# Tuning an antibody Fv against a bacterial carrier domain

The target, a bacterial carrier domain-containing protein: MSADPTLVAGGNLGEVVRQIVADVLMVPVARVQPTTELVMELGAESIDFLDVVFRLEQALGKKIPLSRWGDFVKERLAGQDLASGITTDIVREFAEHEAAVP

The starting antibody Fv: VH: QVQLQESGPGLVKPSQTLSLTCTVSGYSITSGKLWNWIRQHPGKGLEWIGYILTSGLTVYNPSLKSRVTISRDTSKNQFSLKLSSVTAADTAVYYCARLRGEDSYWGQGTLVTVSS VL: DVVMTQSPLSLPVTLGQPASISCRSSQSVVDLLGVNKLEWFQQRPGQSPRLLIYGATNRASGVPDRFSGSGSGTDFTLKISRVEAEDVGVYYCYQILMLSATFGQGTKLEIK

A model of the two together, with the target as the first chain:
Amino acid sequence: MSADPTLVAGGNLGEVVRQIVADVLMVPVARVQPTTELVMELGAESIDFLDVVFRLEQALGKKIPLSRWGDFVKERLAGQDLASGITTDIVREFAEHEAAVP
Amino acid sequence: QVQLQESGPGLVKPSQTLSLTCTVSGYSITSGKLWNWIRQHPGKGLEWIGYILTSGLTVYNPSLKSRVTISRDTSKNQFSLKLSSVTAADTAVYYCARLRGEDSYWGQGTLVTVSS
Amino acid sequence: DVVMTQSPLSLPVTLGQPASISCRSSQSVVDLLGVNKLEWFQQRPGQSPRLLIYGATNRASGVPDRFSGSGSGTDFTLKISRVEAEDVGVYYCYQILMLSATFGQGTKLEIK
């Protein structure tokens, strides 16, 4: 199982993530910026992150257990308010992490 | 006021495909999430069949997954259930519902009988 | 697979007396924000289910205050402080945190 080399090597995973988030939350991509708070500003819920993960699976060509998203968020945002801390950049970081592992 | 209404044949023969449509009024299905099908066998409890998300992604009950398709037609504000290869064990009241906390709404339910 | 187990499955109650229904999940239903993704539904005879409680403890609009929900994680309770004749029906707990949504078996409340 391998990530799409074009997505990883070309450095466009951030744009792929922005578009995925925009499609899942039904908002214009212009509203999805690196520091946009997905929960507090765009109303994202737990089920929306399931949808994001499924779309990331398609983009990366691999399965991603939803528990890894939860674990990543808890570790990456340890000591911070999760509702305000889950930004587009956190999703991009997760996607990059997932693209780098087998 | 939001209303969900199931429609489709009340009698389906074994081995055929059960096909139901839920028409949503008073609310756009593209503005909401978690559009569900649930069934209830005679004298039994509720069994979740699956849902479709706003994005079009579907998630199904693992015990039914091989026979279930949920789809939507946003131009008609409808979502639909197809259950293939039915048997008498699929006889139930079928509900469409939006299940999302305080924004939960149920259809009236429609009985589908599978009988030759 | 999250299994939702209700107790009791049959609950005869005298009018005006309290009723208590237990729901246990095989896994925690708490999301990343600390919200219990646990709901209670009521199904009166011949009717569609309706929402009573969401987030384990929040009463839905129009639900009488004699209904209350409590619990966290894996153990949840629905209480009716004084049962009325209109409360006859089947009560279901429901989780929507995991990939597959799950209902409990139902608890049939009857007036004895």

The site was largely helical, with Ile47, Leu50 and Phe54 lying among the acidic Glu45, Asp48 and Asp51. The heavy chain met this stretch, while light-chain CDR-L1 reached Ser46, Val39 and Leu82. Numbering runs sequentially along each chain, and the parent sequence means the best design so far. All structures and binding outcomes here were predicted, not measured.

## Light-chain S100P

Light-chain S100P, in CDR-L3, was expected to hurt. Neither residue held a steady target contact, but light-chain Leu99 lost the target's Leu50 and heavy-chain Tyr51 lost Ile47, despite a new salt bridge elsewhere. Proline may have distorted the loop.

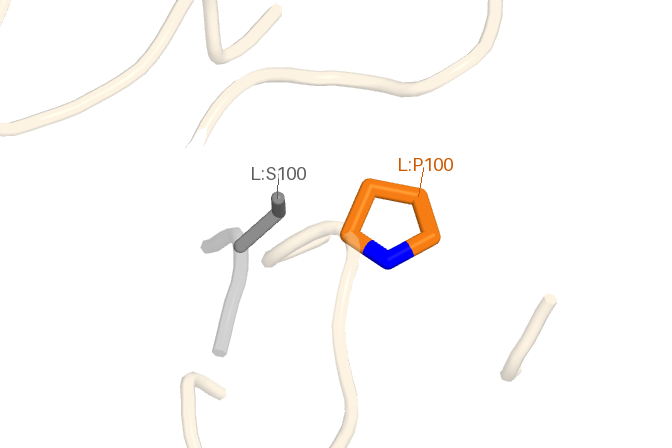
Light-chain S100P, with no target residue near enough to draw; close-ups show old side chains gray, new ones orange and target residues blue. Only one of the repeated predictions is pictured each time, with dashes for its possible hydrogen bonds; the discussion ignores those that don't recur across predictions.

## Heavy-chain L57F and light-chain D31Q

With heavy-chain L57F and light-chain D31Q, the modelled interaction became much weaker. Leu57 had rested against the target's Asp51 and Phe54, and Asp31 had hydrogen-bonded to its Ser46. The variant could not be placed reliably, so its contacts offered no explanation.

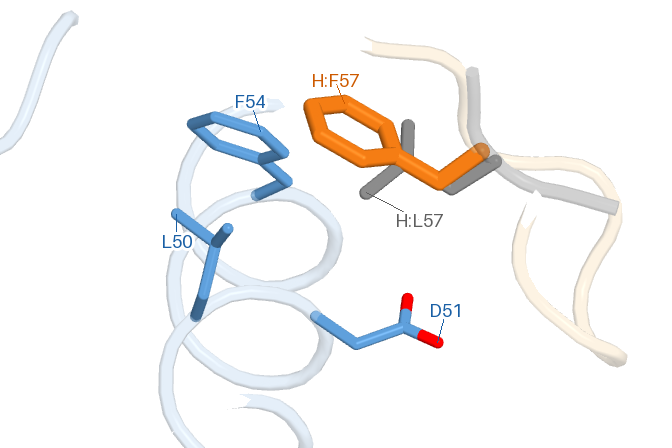
Heavy-chain L57F, overlaid on the earlier pose, beside target Leu50, Asp51 and Phe54.

## Heavy-chain T54N and light-chain L32N

Heavy-chain T54N with light-chain L32N was expected to help, and became the parent sequence. In CDR-H2, Asn54 exchanged threonine's contact with target Met26 for a hydrogen bond to Arg55. In CDR-L1, Asn32 only grazed Leu82, giving up leucine's packing against Gly70, Val73 and Lys74. Neither change could be credited alone.

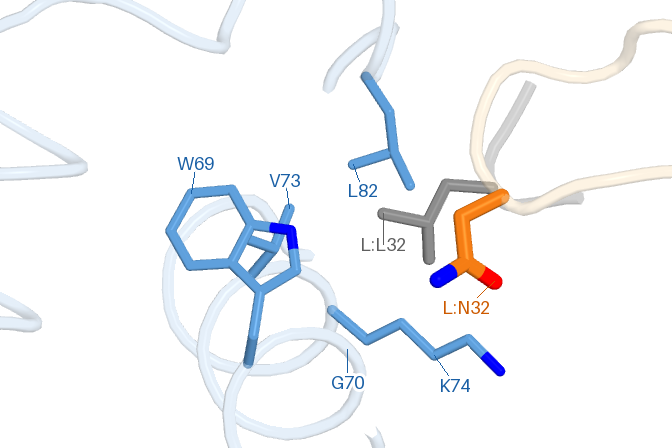
Light-chain L32N near target Gly70, Val73, Lys74 and Leu82.

## Heavy-chain L34I/Y51F

The modelled interaction grew stronger with heavy-chain L34I/Y51F, and both changes were carried forward. Ile34, in CDR-H1, kept leucine's contact with target Ile47. Phe51, in CDR-H2, packed against that residue, which Tyr51 had by then only brushed. Together they plausibly gave Ile47 a snugger nonpolar seat.

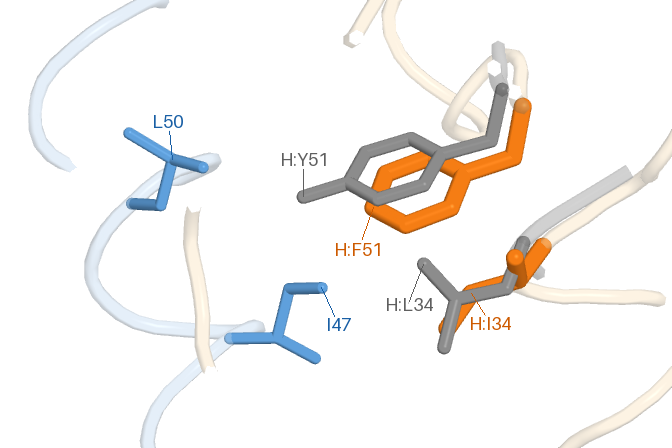
Heavy-chain L34I/Y51F around target Ile47 and Leu50.

## Heavy-chain L53Q and light-chain L33R

Heavy-chain L53Q with light-chain L33R was expected to hurt badly. Gln53 hydrogen-bonded to the target's Ile47 backbone but lost leucine's packing against Leu50. Arg33 kept Val39 while losing Glu45 and Leu82, and light-chain Asp31 parted from Ser46. Both changes put polar groups on partly greasy surfaces, so either could have contributed.

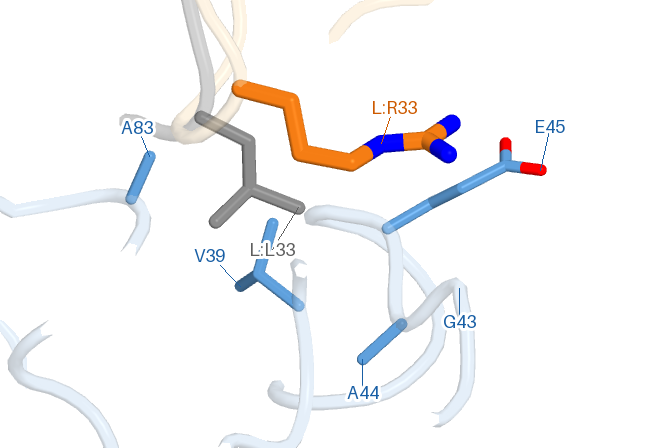
Light-chain L33R near target Val39, Glu45 and Ala83, with the old binder overlaid on the new pose.

## Light-chain N32Y

Light-chain N32Y strengthened the modelled interaction and entered the parent sequence. Asn32 had only skimmed the target's Ser46 and Leu82, whereas Tyr32 packed against Ser46 and hydrogen-bonded to Trp69. Its ring apparently filled the gap while carrying a polar tip to a partner.

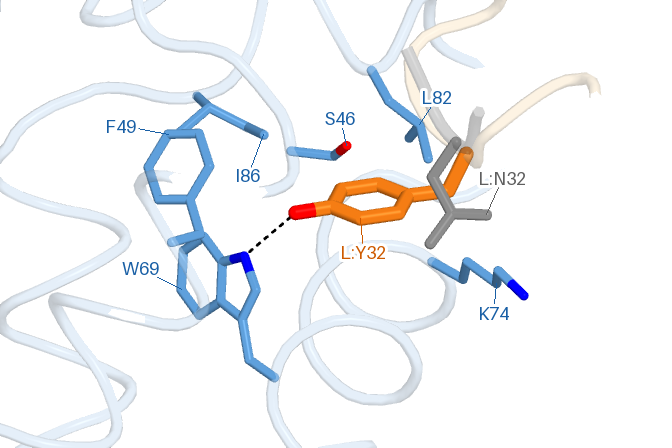
Light-chain N32Y among target Ser46, Phe49, Trp69 and Leu82.

## Light-chain Y32S

A large predicted weakening followed light-chain Y32S. Serine made only glancing contact with target Ser46 and Leu82, and the Trp69 bond vanished. A hydroxyl evidently was not enough without the ring's reach and bulk.

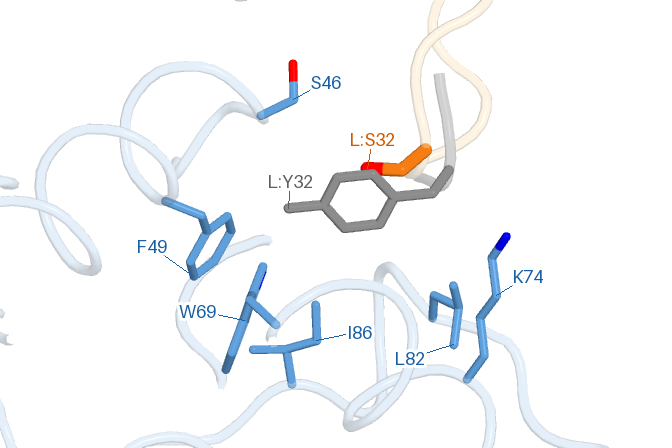
Light-chain Y32S near target Ser46, Trp69 and Leu82.

## Heavy-chain L57F

Heavy-chain L57F alone left the modelled interaction about the same and was not kept. Phenylalanine retained leucine's contacts with target Leu50 and Phe54 and added Leu66, to no clear benefit. This tolerance cast suspicion on light-chain D31Q for the earlier loss, although the parent sequence had since changed.

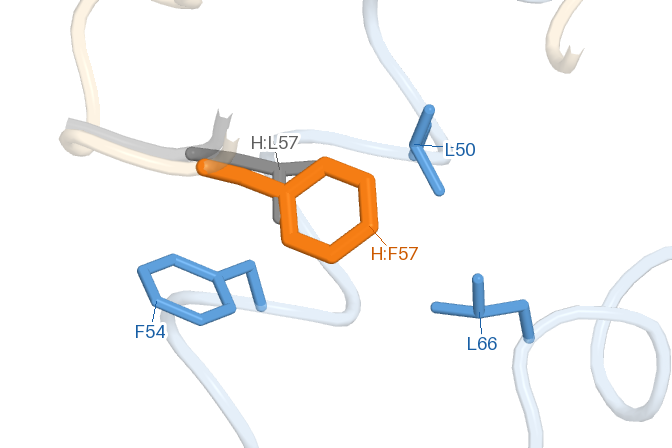
Heavy-chain L57F against target Leu50, Phe54 and Leu66.

## Heavy-chain N54S and light-chain Y32I

Combining heavy-chain N54S with light-chain Y32I was expected to hurt. Ser54 hydrogen-bonded to target Asp51, which Asn54 now scarcely reached. Ile32 lost tyrosine's hold on Ser46 and Trp69, and heavy-chain Lys33 lost its salt bridge to Asp48. Removing tyrosine was a likely cause, though this step did not isolate it.

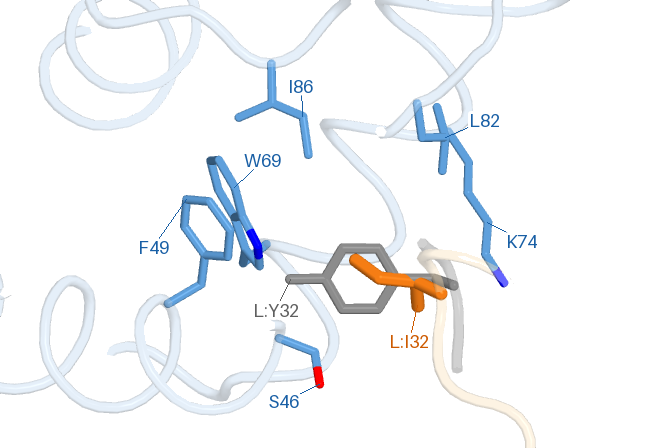
Light-chain Y32I near target Ser46, Trp69, Lys74 and Leu82.

## Heavy-chain I34F and light-chain L33F

The modelled interaction weakened sharply with heavy-chain I34F and light-chain L33F. Phe34 still met target Ile47, and Phe33 extended leucine's contacts to Phe49, Ala83 and Ile86. However, light-chain Tyr32 lost both Ser46 and Trp69. The added bulk may have displaced a valuable neighbour, so wider contact did not mean a better fit.

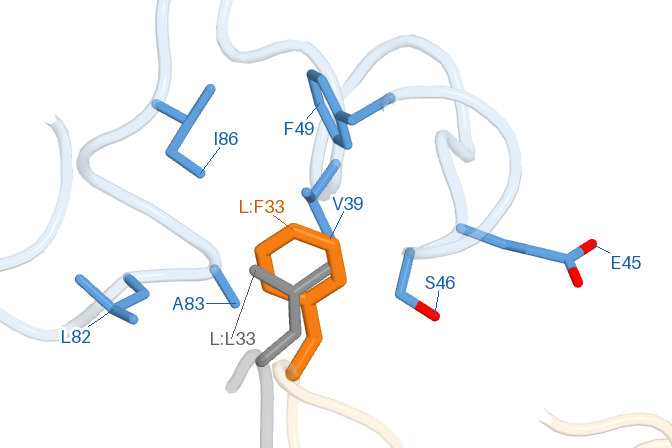
Light-chain L33F among target Val39, Phe49, Leu82 and Ile86.

## Heavy-chain N54Q

Heavy-chain N54Q was expected to make little difference and was not adopted. Asparagine had lightly touched target Asp51 and Arg55, while the longer glutamine hydrogen-bonded to the Asp23 backbone. Heavy-chain Leu57 meanwhile lost Leu50, perhaps offsetting the new bond.

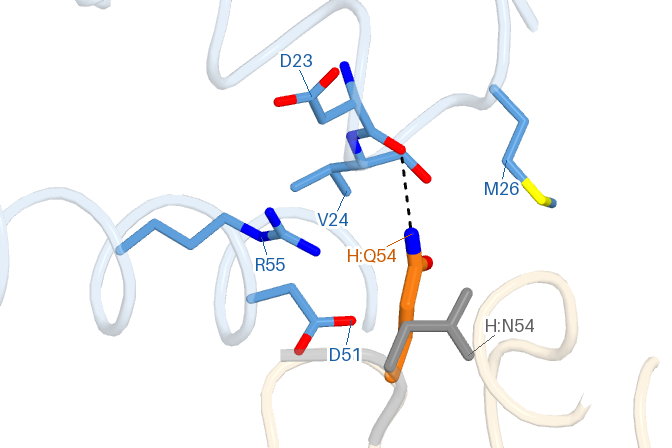
Heavy-chain N54Q near target Asp23, Asp51 and Arg55.

## Heavy-chain F51I/R100F

After heavy-chain F51I/R100F, the modelled interaction was essentially unchanged, and the parent sequence stayed. Ile51 lost phenylalanine's steady contact with target Ile47. In CDR-H3, Phe100 merely brushed Glu45, where arginine had formed a salt bridge. The contacts did not explain this tolerance, but neither interaction seemed indispensable.

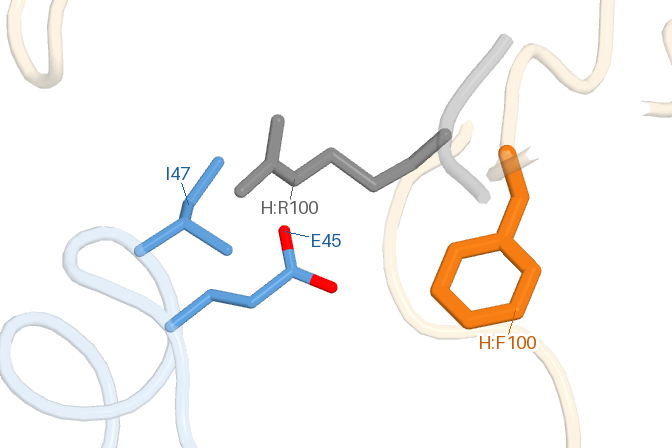
Heavy-chain R100F beside target Glu45 and Ile47.

## Light-chain L33R

On its own, light-chain L33R was expected to hurt greatly. Leucine had nestled against target Val39, Glu45, Ser46 and Leu82, but arginine kept only Val39. Light-chain Asp31 again lost Ser46, and new packing by neighbouring Tyr32 did not compensate. A long, charged side chain seemed ill suited here, even beside Glu45, and could account for the earlier loss alongside heavy-chain L53Q.

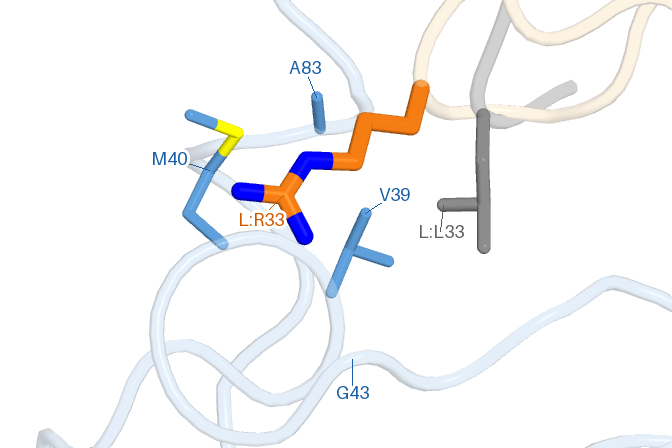
Light-chain L33R near target Val39, Met40 and Ala83, with the old binder overlaid on the new pose.

## Heavy-chain I34W/L57T

Heavy-chain I34W/L57T made the modelled interaction weaker. Trp34 still contacted target Ile47, but adjacent heavy-chain Lys33 lost its packing against Asp48. The smaller Thr57 kept Phe54 and lost Leu50. Crowding at one position or thinner nonpolar cover at the other could have been responsible.

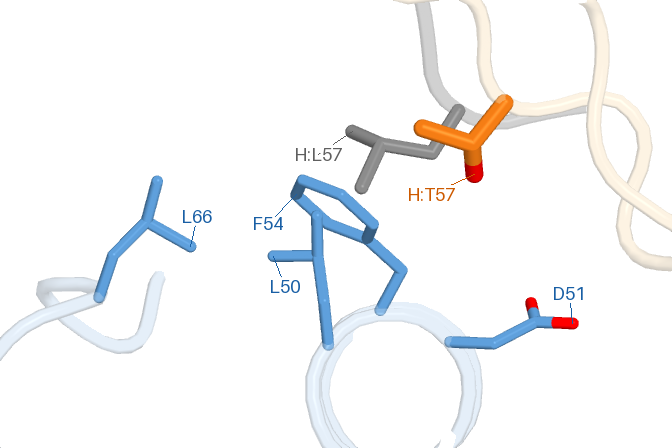
Heavy-chain L57T near target Leu50, Phe54 and Leu66.

## Light-chain L99I

Light-chain L99I was expected neither to help nor to hurt, and was not retained. Leucine had packed against target Leu50 and Leu66, while isoleucine only grazed Leu66. That CDR-L3 packing apparently contributed little.

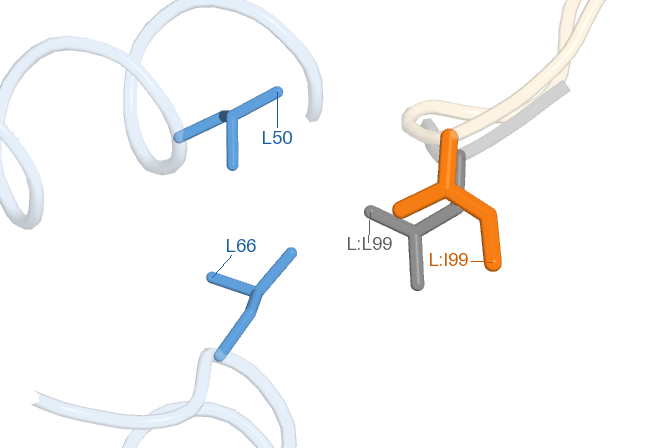
Light-chain L99I beside target Leu50 and Leu66.

## Heavy-chain S31A and light-chain L99V

The modelled interaction held roughly level with heavy-chain S31A and light-chain L99V, so neither was kept. Ala31, like serine, just brushed target Met26. Val99 lost Leu50 and skimmed Leu66, much as isoleucine had. Both positions appeared peripheral.

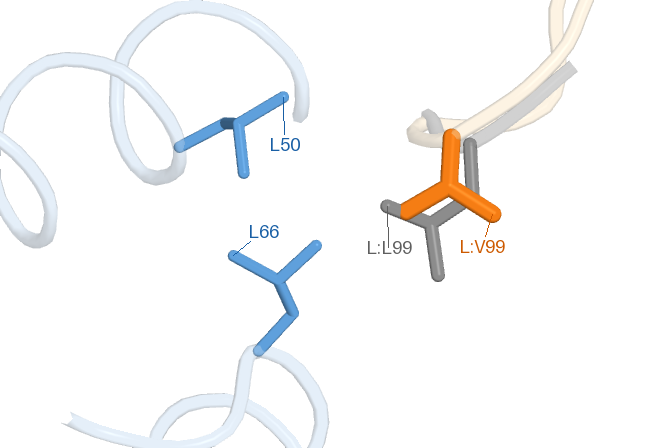
Light-chain L99V beside target Leu50 and Leu66.

## Heavy-chain L57Y

Heavy-chain L57Y brought no appreciable predicted change, leaving the parent sequence in place. Tyrosine covered target Leu50 and Phe54 as leucine had. This patch seemed to accept an aromatic ring without rewarding it.

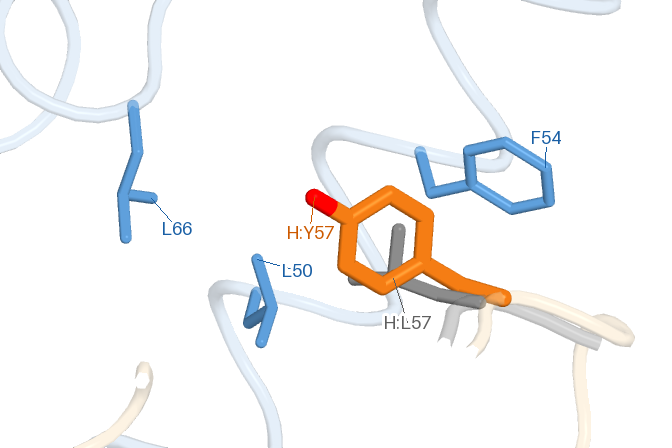
Heavy-chain L57Y against target Leu50, Phe54 and Leu66.

## The resulting design

The best design overall: VH: QVQLQESGPGLVKPSQTLSLTCTVSGYSITSGKIWNWIRQHPGKGLEWIGFILNSGLTVYNPSLKSRVTISRDTSKNQFSLKLSSVTAADTAVYYCARLRGEDSYWGQGTLVTVSS VL: DVVMTQSPLSLPVTLGQPASISCRSSQSVVDYLGVNKLEWFQQRPGQSPRLLIYGATNRASGVPDRFSGSGSGTDFTLKISRVEAEDVGVYYCYQILMLSATFGQGTKLEIK

It carried heavy-chain L34I/Y51F/T54N and light-chain L32Y, the latter reached through asparagine. Its modelled interaction was much stronger than the starting design's, and its interface was predicted with confidence.

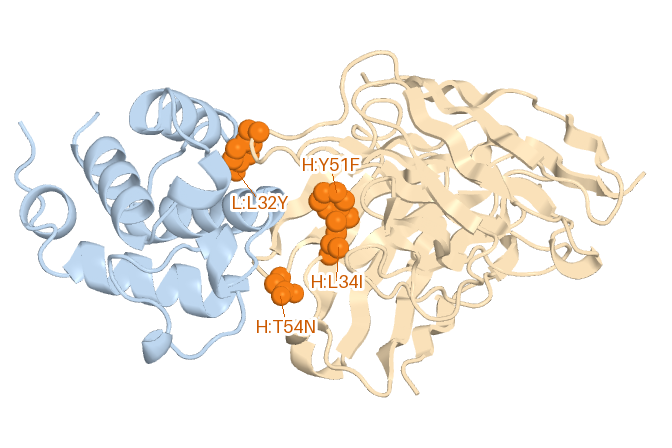
The final complex, target pale blue and binder pale orange, with side chains that differ from the start as orange spheres.

## What this target wants from a binder

The predictions favored a precisely fitted CDR-L1 around the target's Ser46. Light-chain Tyr32 supplied a ring and a hydrogen bond to Trp69, and light-chain Leu33 supplied moderate nonpolar bulk against Val39 and Leu82. Light-chain Asp31 hydrogen-bonded to Ser46 and looked worth keeping, though it was never changed alone.

On the heavy chain, they favored Ile34 with Phe51 against the target's Ile47, and leucine or an aromatic at position 57 over Leu50 and Phe54. The best design also kept heavy-chain Leu53 against Leu50, Ser55 bonded to Asp51, and Lys33 paired with Asp48. Heavy-chain positions 31, 51, 54 and 100 and light-chain position 99 showed some latitude.

The predictions argued against serine at light-chain position 32, arginine at 33 and proline at 100. Aromatics at heavy-chain 34 or light-chain 33 were also suspect, though tried only in combination. Extra contacts were no guarantee of stronger predicted binding, especially when they came at the cost of the CDR-L1 hydrogen bonds.